# Design review of a minibinder against a gammaproteobacterial sulfurtransferase

Target sulfurtransferase: MVKHYRVDEEGFLEDPADWDEAFVLLVAAQDSVDLDPERWELINTTRAFYSQYGFSPSMRPLTKFIGITLGPEKGRSIYLMQLFPPNPARALSKLAGLHKPKNCL

Starting 90-residue binder: DKRYIPIPEELIEKVRREGRKLLRRMRRRLEEVKAKLEKAAREPDGKSAESREELKRLRKKYEESKREVKRFEKRFRDLMAYLEEEQEEQ

Co-folded model of the target and the binder:
Amino acid sequence: MVKHYRVDEEGFLEDPADWDEAFVLLVAAQDSVDLDPERWELINTTRAFYSQYGFSPSMRPLTKFIGITLGPEKGRSIYLMQLFPPNPARALSKLAGLHKPKNCL
Amino acid sequence: DKRYIPIPEELIEKVRREGRKLLRRMRRRLEEVKAKLEKAAREPDGKSAESREELKRLRKKYEESKREVKRFEKRFRDLMAYLEEEQEEQ
């Protein structure tokens, strides 16, 4: 039986450990996000950030980590903005089943 | 809990369509990586360490992408089976 996901009022997963790849489909369908390998790659990289640092990344640390992991051409805010407008860090954290990013950095 | 994502019936078809589309796109990307790997492996070129490092990177990317496609396919299949079973019970 497919797991029911516990989400907050904005649709962010309550516990990142409950995430799986099917959650991405549910959020994308609800939020009308067109998924492709480029977007999928960014979602997985955002989860990798969380696995390494223990928090949901805002734009600055996110673009830096993507640049190191996937290459500098992808670690640019305009690249992320083209794929996840208008707030890539928020969209990526939601799709990746992470907590909503905090803007305290 | 009132906070889980319920899947309304009108979203089931959208989830099916988008999931099938993503799976096709992922498989196409995997075949493109495989083709690049096969081309790099066929080049009779021992002239640079850079060519050998590129081959290693392509192989690693291919294996990672292949695992990713398999994992997504399983999760998508399980999700659709669940959603279709729930639909029939109504």
């Amino acid at each position: 039986m497919v797991k029911h996901y516990r989400v907050d009022e904005e649709g962010f997963l309550e516990d990142p450990a409950d995430w799986d790849e099917a959650f991405v489909l549910l959020v994308a369908a609800q939020d009308s996000v067109d998924l492709d390998p480029e977007r999928w790659e960014l979602i997985n990289t955002t989860r990798a950030f969380y696995s390494q640092y223990g928090f949901s990344p805002s734009m600055r640390p996110l673009t830096k980590f993507i640049g190191i992991t996937l290459g500098p051409e992808k670690g640019r805010s305009i690249y992320l903005m083209q794929l996840f407008p208008p707030n890539p860090a928020r969209a990526l954290s939601k799709l990746a089943g992470l907590h909503k990013p905090k803007n305290c950095l | 809990d009132k906070r889980y994502i319920p899947i309304p019936e009108e979203l089931i078809e959208k989830v099916r369509r988008e999931g099938r589309k993503l799976l096709r796109r992922m498989r196409r990307r995997l075949e493109e990586v495989k083709a690049k790997l096969e081309k790099a492996a066929r080049e009779p070129d021992g002239k640079s360490a850079e060519s050998r490092e590129e081959l290693k990177r392509l192989r690693k990317k291919y294996e990672e992408s292949k695992r990713e496609v398999k994992r997504f396919e399983k999760r998508f299949r399980d999700l659709m089976a669940y959603l279709e079973e729930e639909q029939e019970e109504q």

The site comprises the target's N-terminal loop (M1 to E9), a helix bearing E21, L25, L26 and A29, and an acidic loop leading to W40 and N44. The binder lays its own N-terminal loop alongside the target's and covers the rest with two helices. All structures and outcomes here are computational predictions, untested by experiment.

Each design is compared with the parent sequence, the best found up to that point.

## 1. P6→E/V15→I

Binder P6, in the loop, has no stable contact, while V15 in helix 1 grazes target L25, L26 and A29. Predicted affinity is higher, and both substitutions carry forward. I15 packs against target A29, and E6 brushes Q30. The larger aliphatic side chain may fill the interface better, but neither substitution is tested alone.

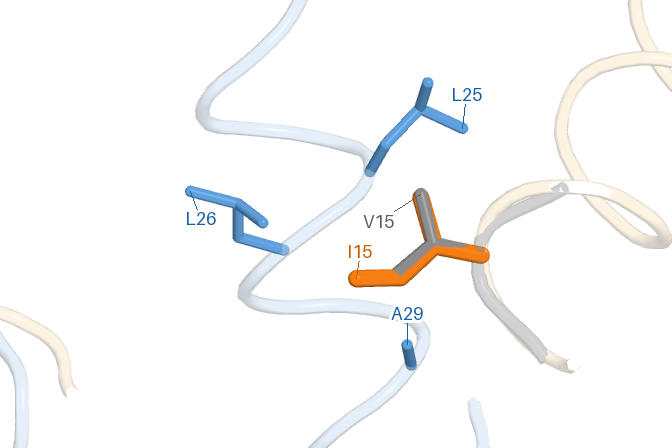
V15→I beside target L25, L26 and A29, with the old side chain gray, the new one orange and target residues blue. Throughout, dashed lines are the polar contacts of just the one model drawn; the description keeps to bonds found in a majority of the models.

## 2. G19→N/R71→Y

Binder G19 in helix 1 lightly touches target L25, and R71 in helix 2 forms a salt bridge with target E21. The modelled interface deteriorates sharply, and the pair is dropped. No reliable pose emerges, so crowding at position 19 and loss of the charge pair are only possible explanations.

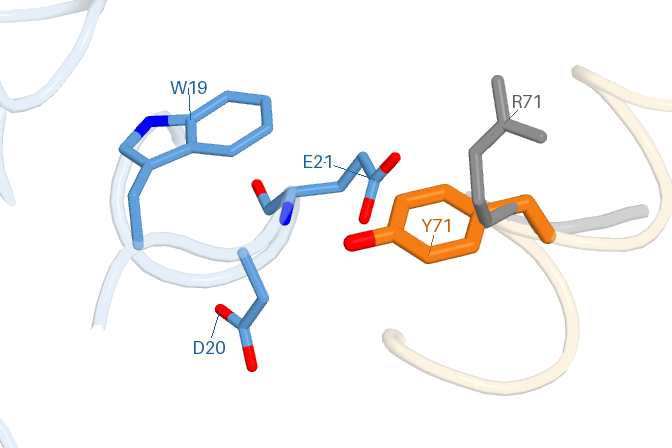
R71→Y, overlaid on the earlier design's pose, with target W19, D20 and E21.

## 3. I5→V/G19→N

Binder I5 shares a backbone hydrogen bond with target Y5 and packs against Y5, V7, F23 and L26; G19 lies by target L25. This design is far inferior by the score and cannot be placed with confidence. G19→N is common to this design and the previous one, suggesting that there is little room for a side chain facing L25.

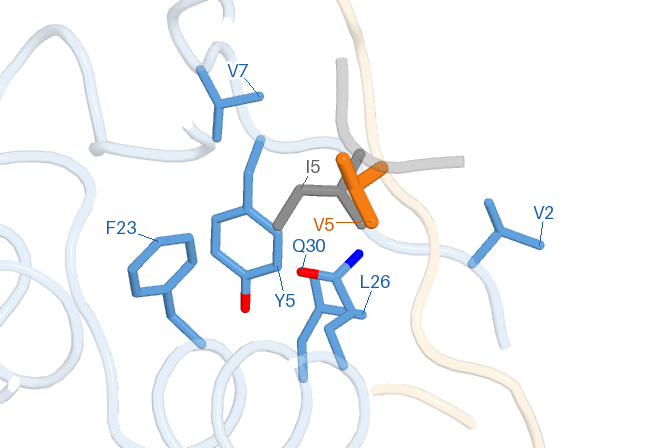
I5→V among target Y5, V7, F23 and L26.

## 4. I15→G/L22→A

In helix 1, binder I15 rests on target A29, and L22 on target L35, D36 and W40. The pair is predicted to be strongly deleterious and is discarded. The pose is uncertain, but trimming both side chains probably removes hydrophobic packing, and glycine may also loosen the helix.

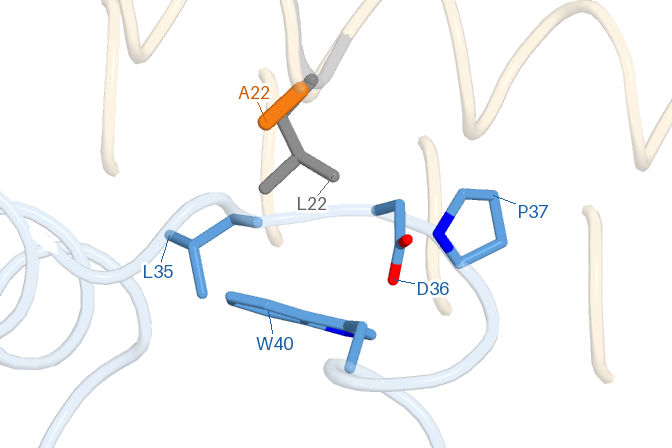
L22→A, overlaid on the earlier design's pose, with target L35, D36, P37 and W40.

## 5. Y82→D

Binder Y82, late in helix 2, lies against target V2. The substitution is predicted to be neutral, so the parent sequence stands. D82 only grazes V2 and binder L11 leaves target Q30, while binder E86 reaches target M1 and V2, perhaps compensating.

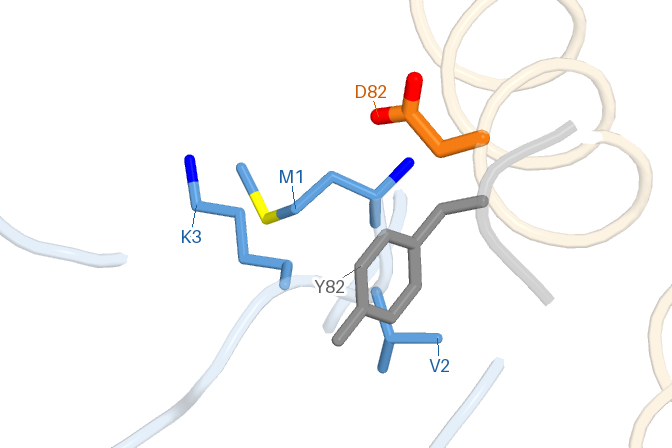
Y82→D near target M1, V2 and K3.

## 6. R25→K/R75→Y

Binder R25 forms a salt bridge with target D34, hydrogen-bonds to the L35 backbone and contacts D36 and P37. Binder R75 lies against target D20 and E21. Predicted affinity is much lower, and neither substitution is kept. K25 retains the same contacts, Y75 touches only E21, and binder R29 gains a hydrogen bond to the target P37 backbone. These small changes do not explain so large a loss.

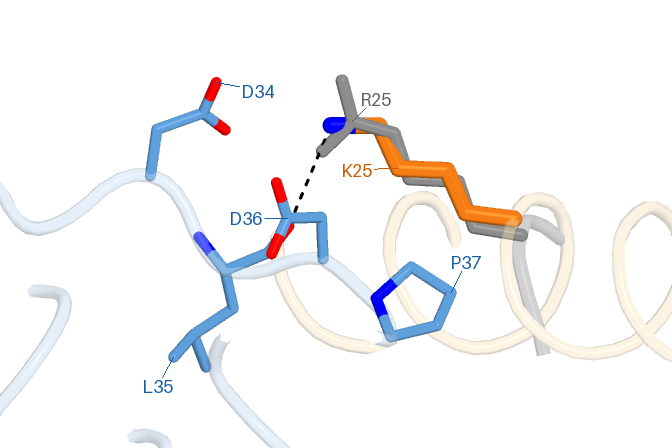
R25→K with target D34, L35, D36 and P37.

## 7. Y4→K/L22→P

Binder Y4 packs against target H4, and L22 against target L35, D36 and W40. The pair is expected to reduce affinity greatly and is rejected. There is no trustworthy pose to inspect. Proline likely disrupts helix 1 as well as removing leucine's packing, though Y4→K may contribute.

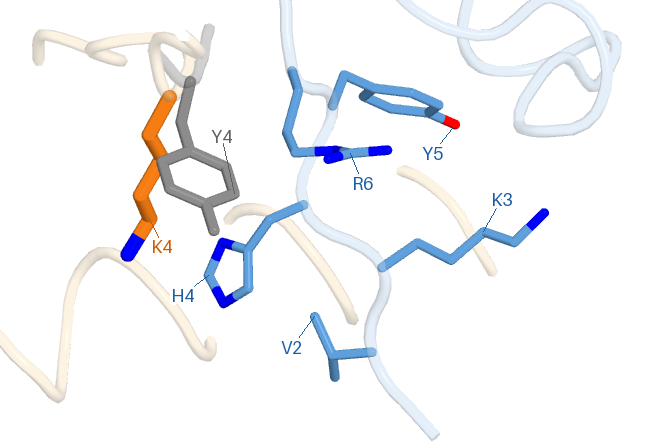
Y4→K beside target V2 through R6.

## 8. E18→M/Y82→D

Binder E18 in helix 1 holds a negative charge near the like-charged target D34, and Y82 contacts target V2. The modelled interface improves, making this the parent sequence. M18 packs against target A28 and A29, and D82 against M1 and V2; binder R3 and E86 add packing with target V7 and V2, respectively. Since Y82→D alone is neutral, E18→M probably drives the gain by exchanging repulsion for nonpolar contact.

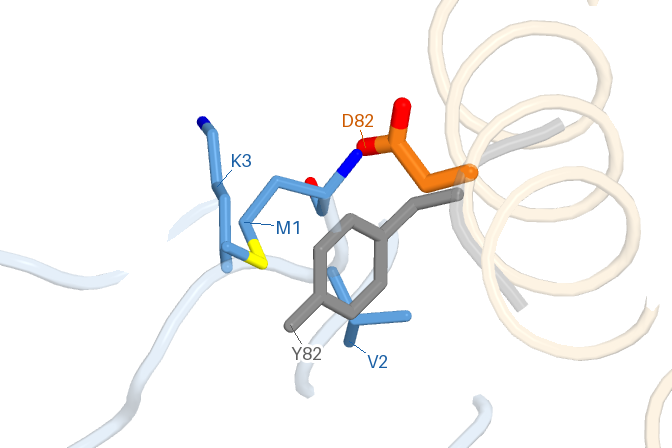
Y82→D with target M1, V2 and K3.

## 9. D1→S/I5→V

Binder D1 has no lasting contact, while I5 engages target Y5, V7, F23 and L26. Predicted affinity is essentially unchanged, and the parent sequence stays. S1 remains free, and binder R3 loses its packing with target V7. V5 keeps the backbone bond to Y5 and packing with V7 and L26, which apparently suffices.

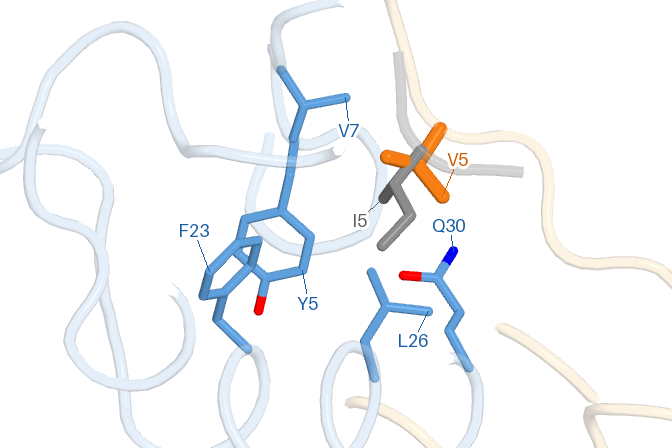
I5→V with target Y5, V7, F23, L26 and Q30.

## 10. D1→S/S65→G

Neither binder D1 nor S65, in helix 2, consistently touches the target. The pair is predicted to be neutral and is not retained. S1 brushes target E14 and G65 makes no contact, as befits peripheral positions. Binder I5 and D82 lose packing with target Y5 and V2, respectively, at no evident cost.

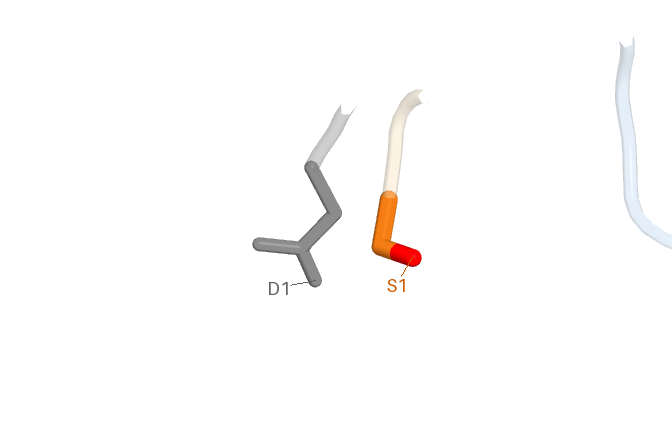
D1→S, with no target residue near enough to draw.

## 11. F72→V/L83→P

In helix 2, binder F72 spans target L25 and W40, while L83 has no steady partner. The design is inferior by the score and is set aside. V72 reaches only W40. The binder's loop also shifts, gaining hydrogen bonds to target K3 and H4 but losing packing with Y5, V7 and E9. Either the missing ring or a proline-distorted helix could be responsible.

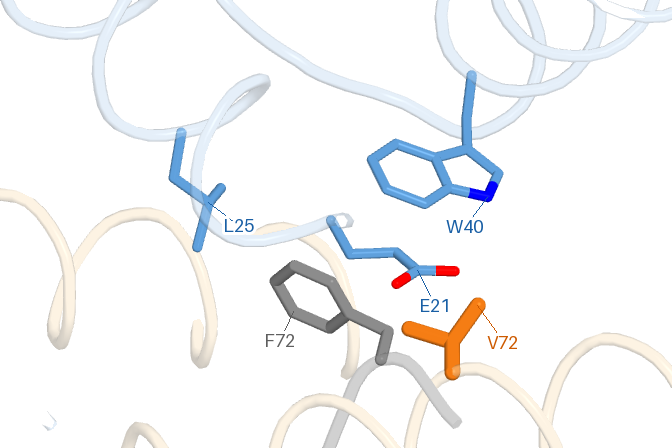
F72→V near target E21, L25 and W40.

## 12. R3→A/M18→F

Binder R3 pairs with the target V7 backbone, packs against V7 and E9, and forms a salt bridge with E9. Binder M18 covers target A28 and A29. The modelled interface is about as good as before, leaving the parent sequence in place. A3 only skims the target loop, while F18 keeps both alanine contacts and adds target S32. Both may be tolerated, or a gain may offset a loss.

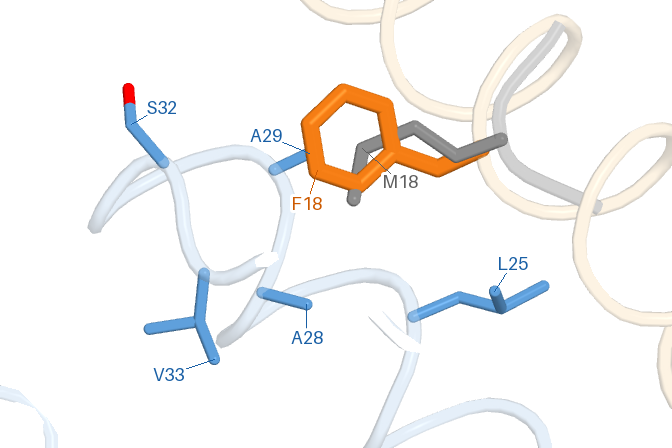
M18→F with target L25, A28, A29, S32 and V33.

## 13. I5→V

Binder I5, which contacts target Y5, V7, F23 and L26, is now substituted alone. The change is predicted to be neutral, and isoleucine stays. Valine keeps the backbone bond but gives up packing with Y5 and F23, and binder R3 loses packing with target V7 and E9. Isoleucine's extra carbon therefore seems dispensable.

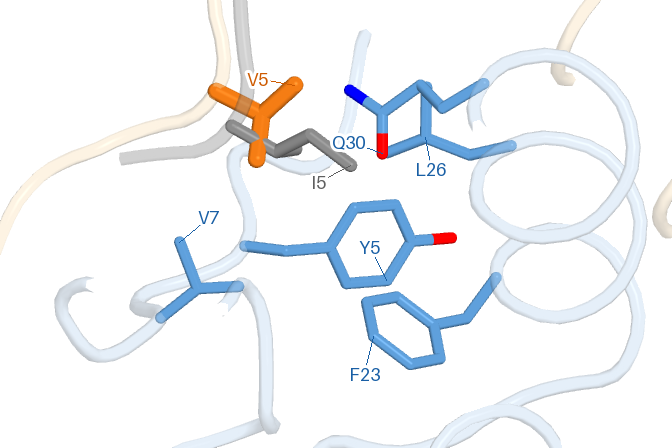
I5→V beside target Y5, V7, F23 and L26.

## 14. R75→A

Binder R75 in helix 2 lies against target D20 and E21, forming a salt bridge with the latter. The substitution is expected to enhance affinity and joins the parent sequence. A75 packs against target E21 and A22, and binder E6 gains a backbone hydrogen bond to target Q30. A small, helix-favoring residue may fit well enough to outweigh the salt bridge, consistent with the poor result for the design containing bulky Y75.

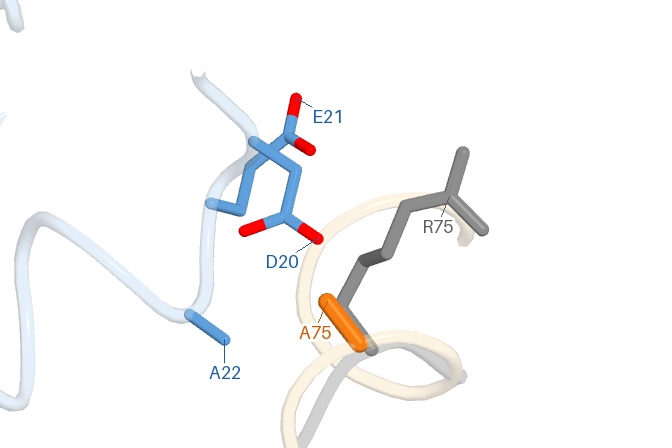
R75→A with target D20, E21 and A22.

## 15. R3→Q/L11→E

Binder R3 contacts target V7 and E9, and L11 in helix 1 rests on target Q30. Predicted affinity is lower, so both are dropped. Q3 keeps only the backbone bond to V7, and E11 has no stable contact. Binder I5 and E6 also lose Q30, and K14 loses its hydrogen bond to target S32. Replacing leucine with a charge may unsettle this corner, but the two effects cannot be separated.

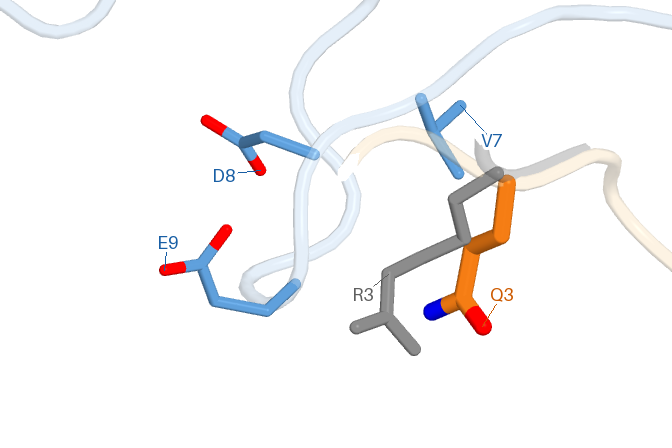
R3→Q beside target V7, D8 and E9.

## 16. I5→V/E68→A

Binder I5 now touches target Y5, L26 and Q30, while E68 in helix 2 hydrogen-bonds to target N44. The modelled interface deteriorates, and the parent sequence holds. V5 keeps its backbone bond and packs against target V7 and L26, but A68 contacts nothing. Because I5→V is neutral in an earlier background, the missing bond to N44 is the likelier cause.

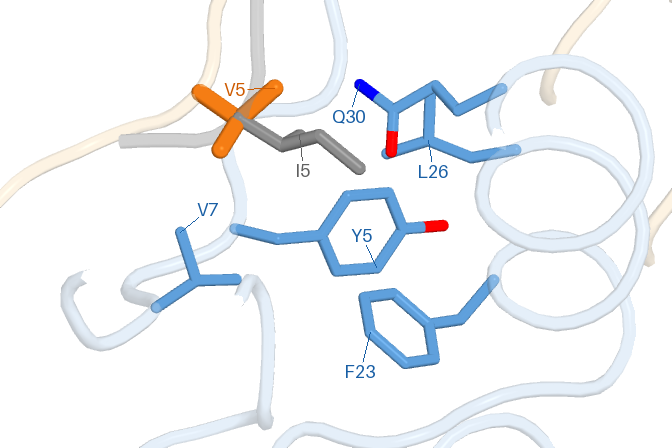
I5→V among target Y5, V7, L26 and Q30.

## 17. L79→A

Binder L79 in helix 2 packs against target A22 and L26. The substitution is predicted to be deleterious and is not kept. A79 merely brushes target M1 and A22, and binder I5 and E6 lose contact with target Q30. Leucine's length appears necessary to cover this hydrophobic patch.

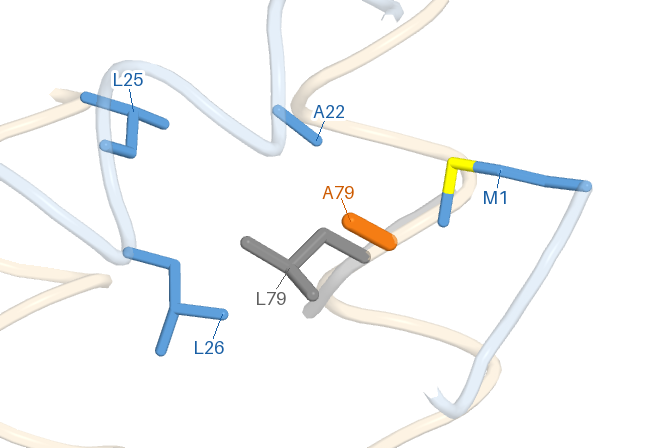
L79→A near target M1, A22, L25 and L26.

## What the predictions favor

Design 14 is the best overall, carrying P6→E/V15→I/E18→M/R75→A/Y82→D. It is far superior to the start by the score, and its interface is confidently modelled.

Final sequence: DKRYIEIPEELIEKIRRMGRKLLRRMRRRLEEVKAKLEKAAREPDGKSAESREELKRLRKKYEESKREVKRFEKAFRDLMADLEEEQEEQ

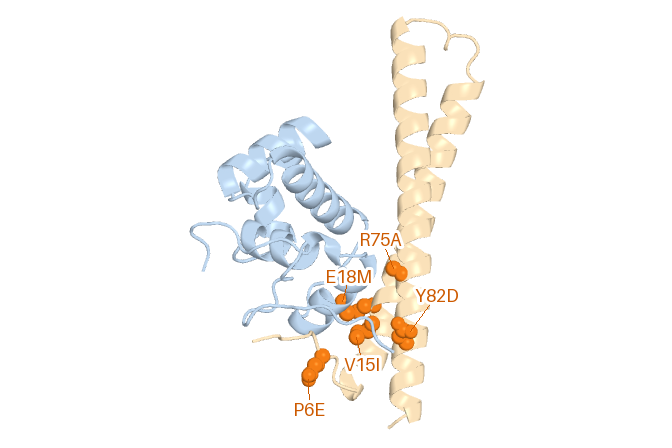
The final complex, with the target pale blue, the binder pale orange and side chains that differ from the start as orange spheres.

The predictions favor hydrophobic side chains at binder positions 15, 18, 22, 72 and 79, covering the target from A22 to A29 and around L35 and W40. Only L79 is tested alone; support for the others, and for leucine at 11, comes from paired substitutions. Small residues appear preferable at binder position 75 and probably at 19.

Around this core, the favored binder pairs its loop backbone with target Y5 and V7, with isoleucine or valine at position 5, and keeps E68 to hydrogen-bond with target N44. It also retains R25 and R71 opposite target D34 and E21, although their individual value is unresolved. Binder positions 1, 65 and 82 tolerate the substitutions tried.

The predictions argue against an acidic residue at binder position 18, bulk at 19 or 75, and trimming the hydrophobic core. Prolines within the helices are probably also best avoided.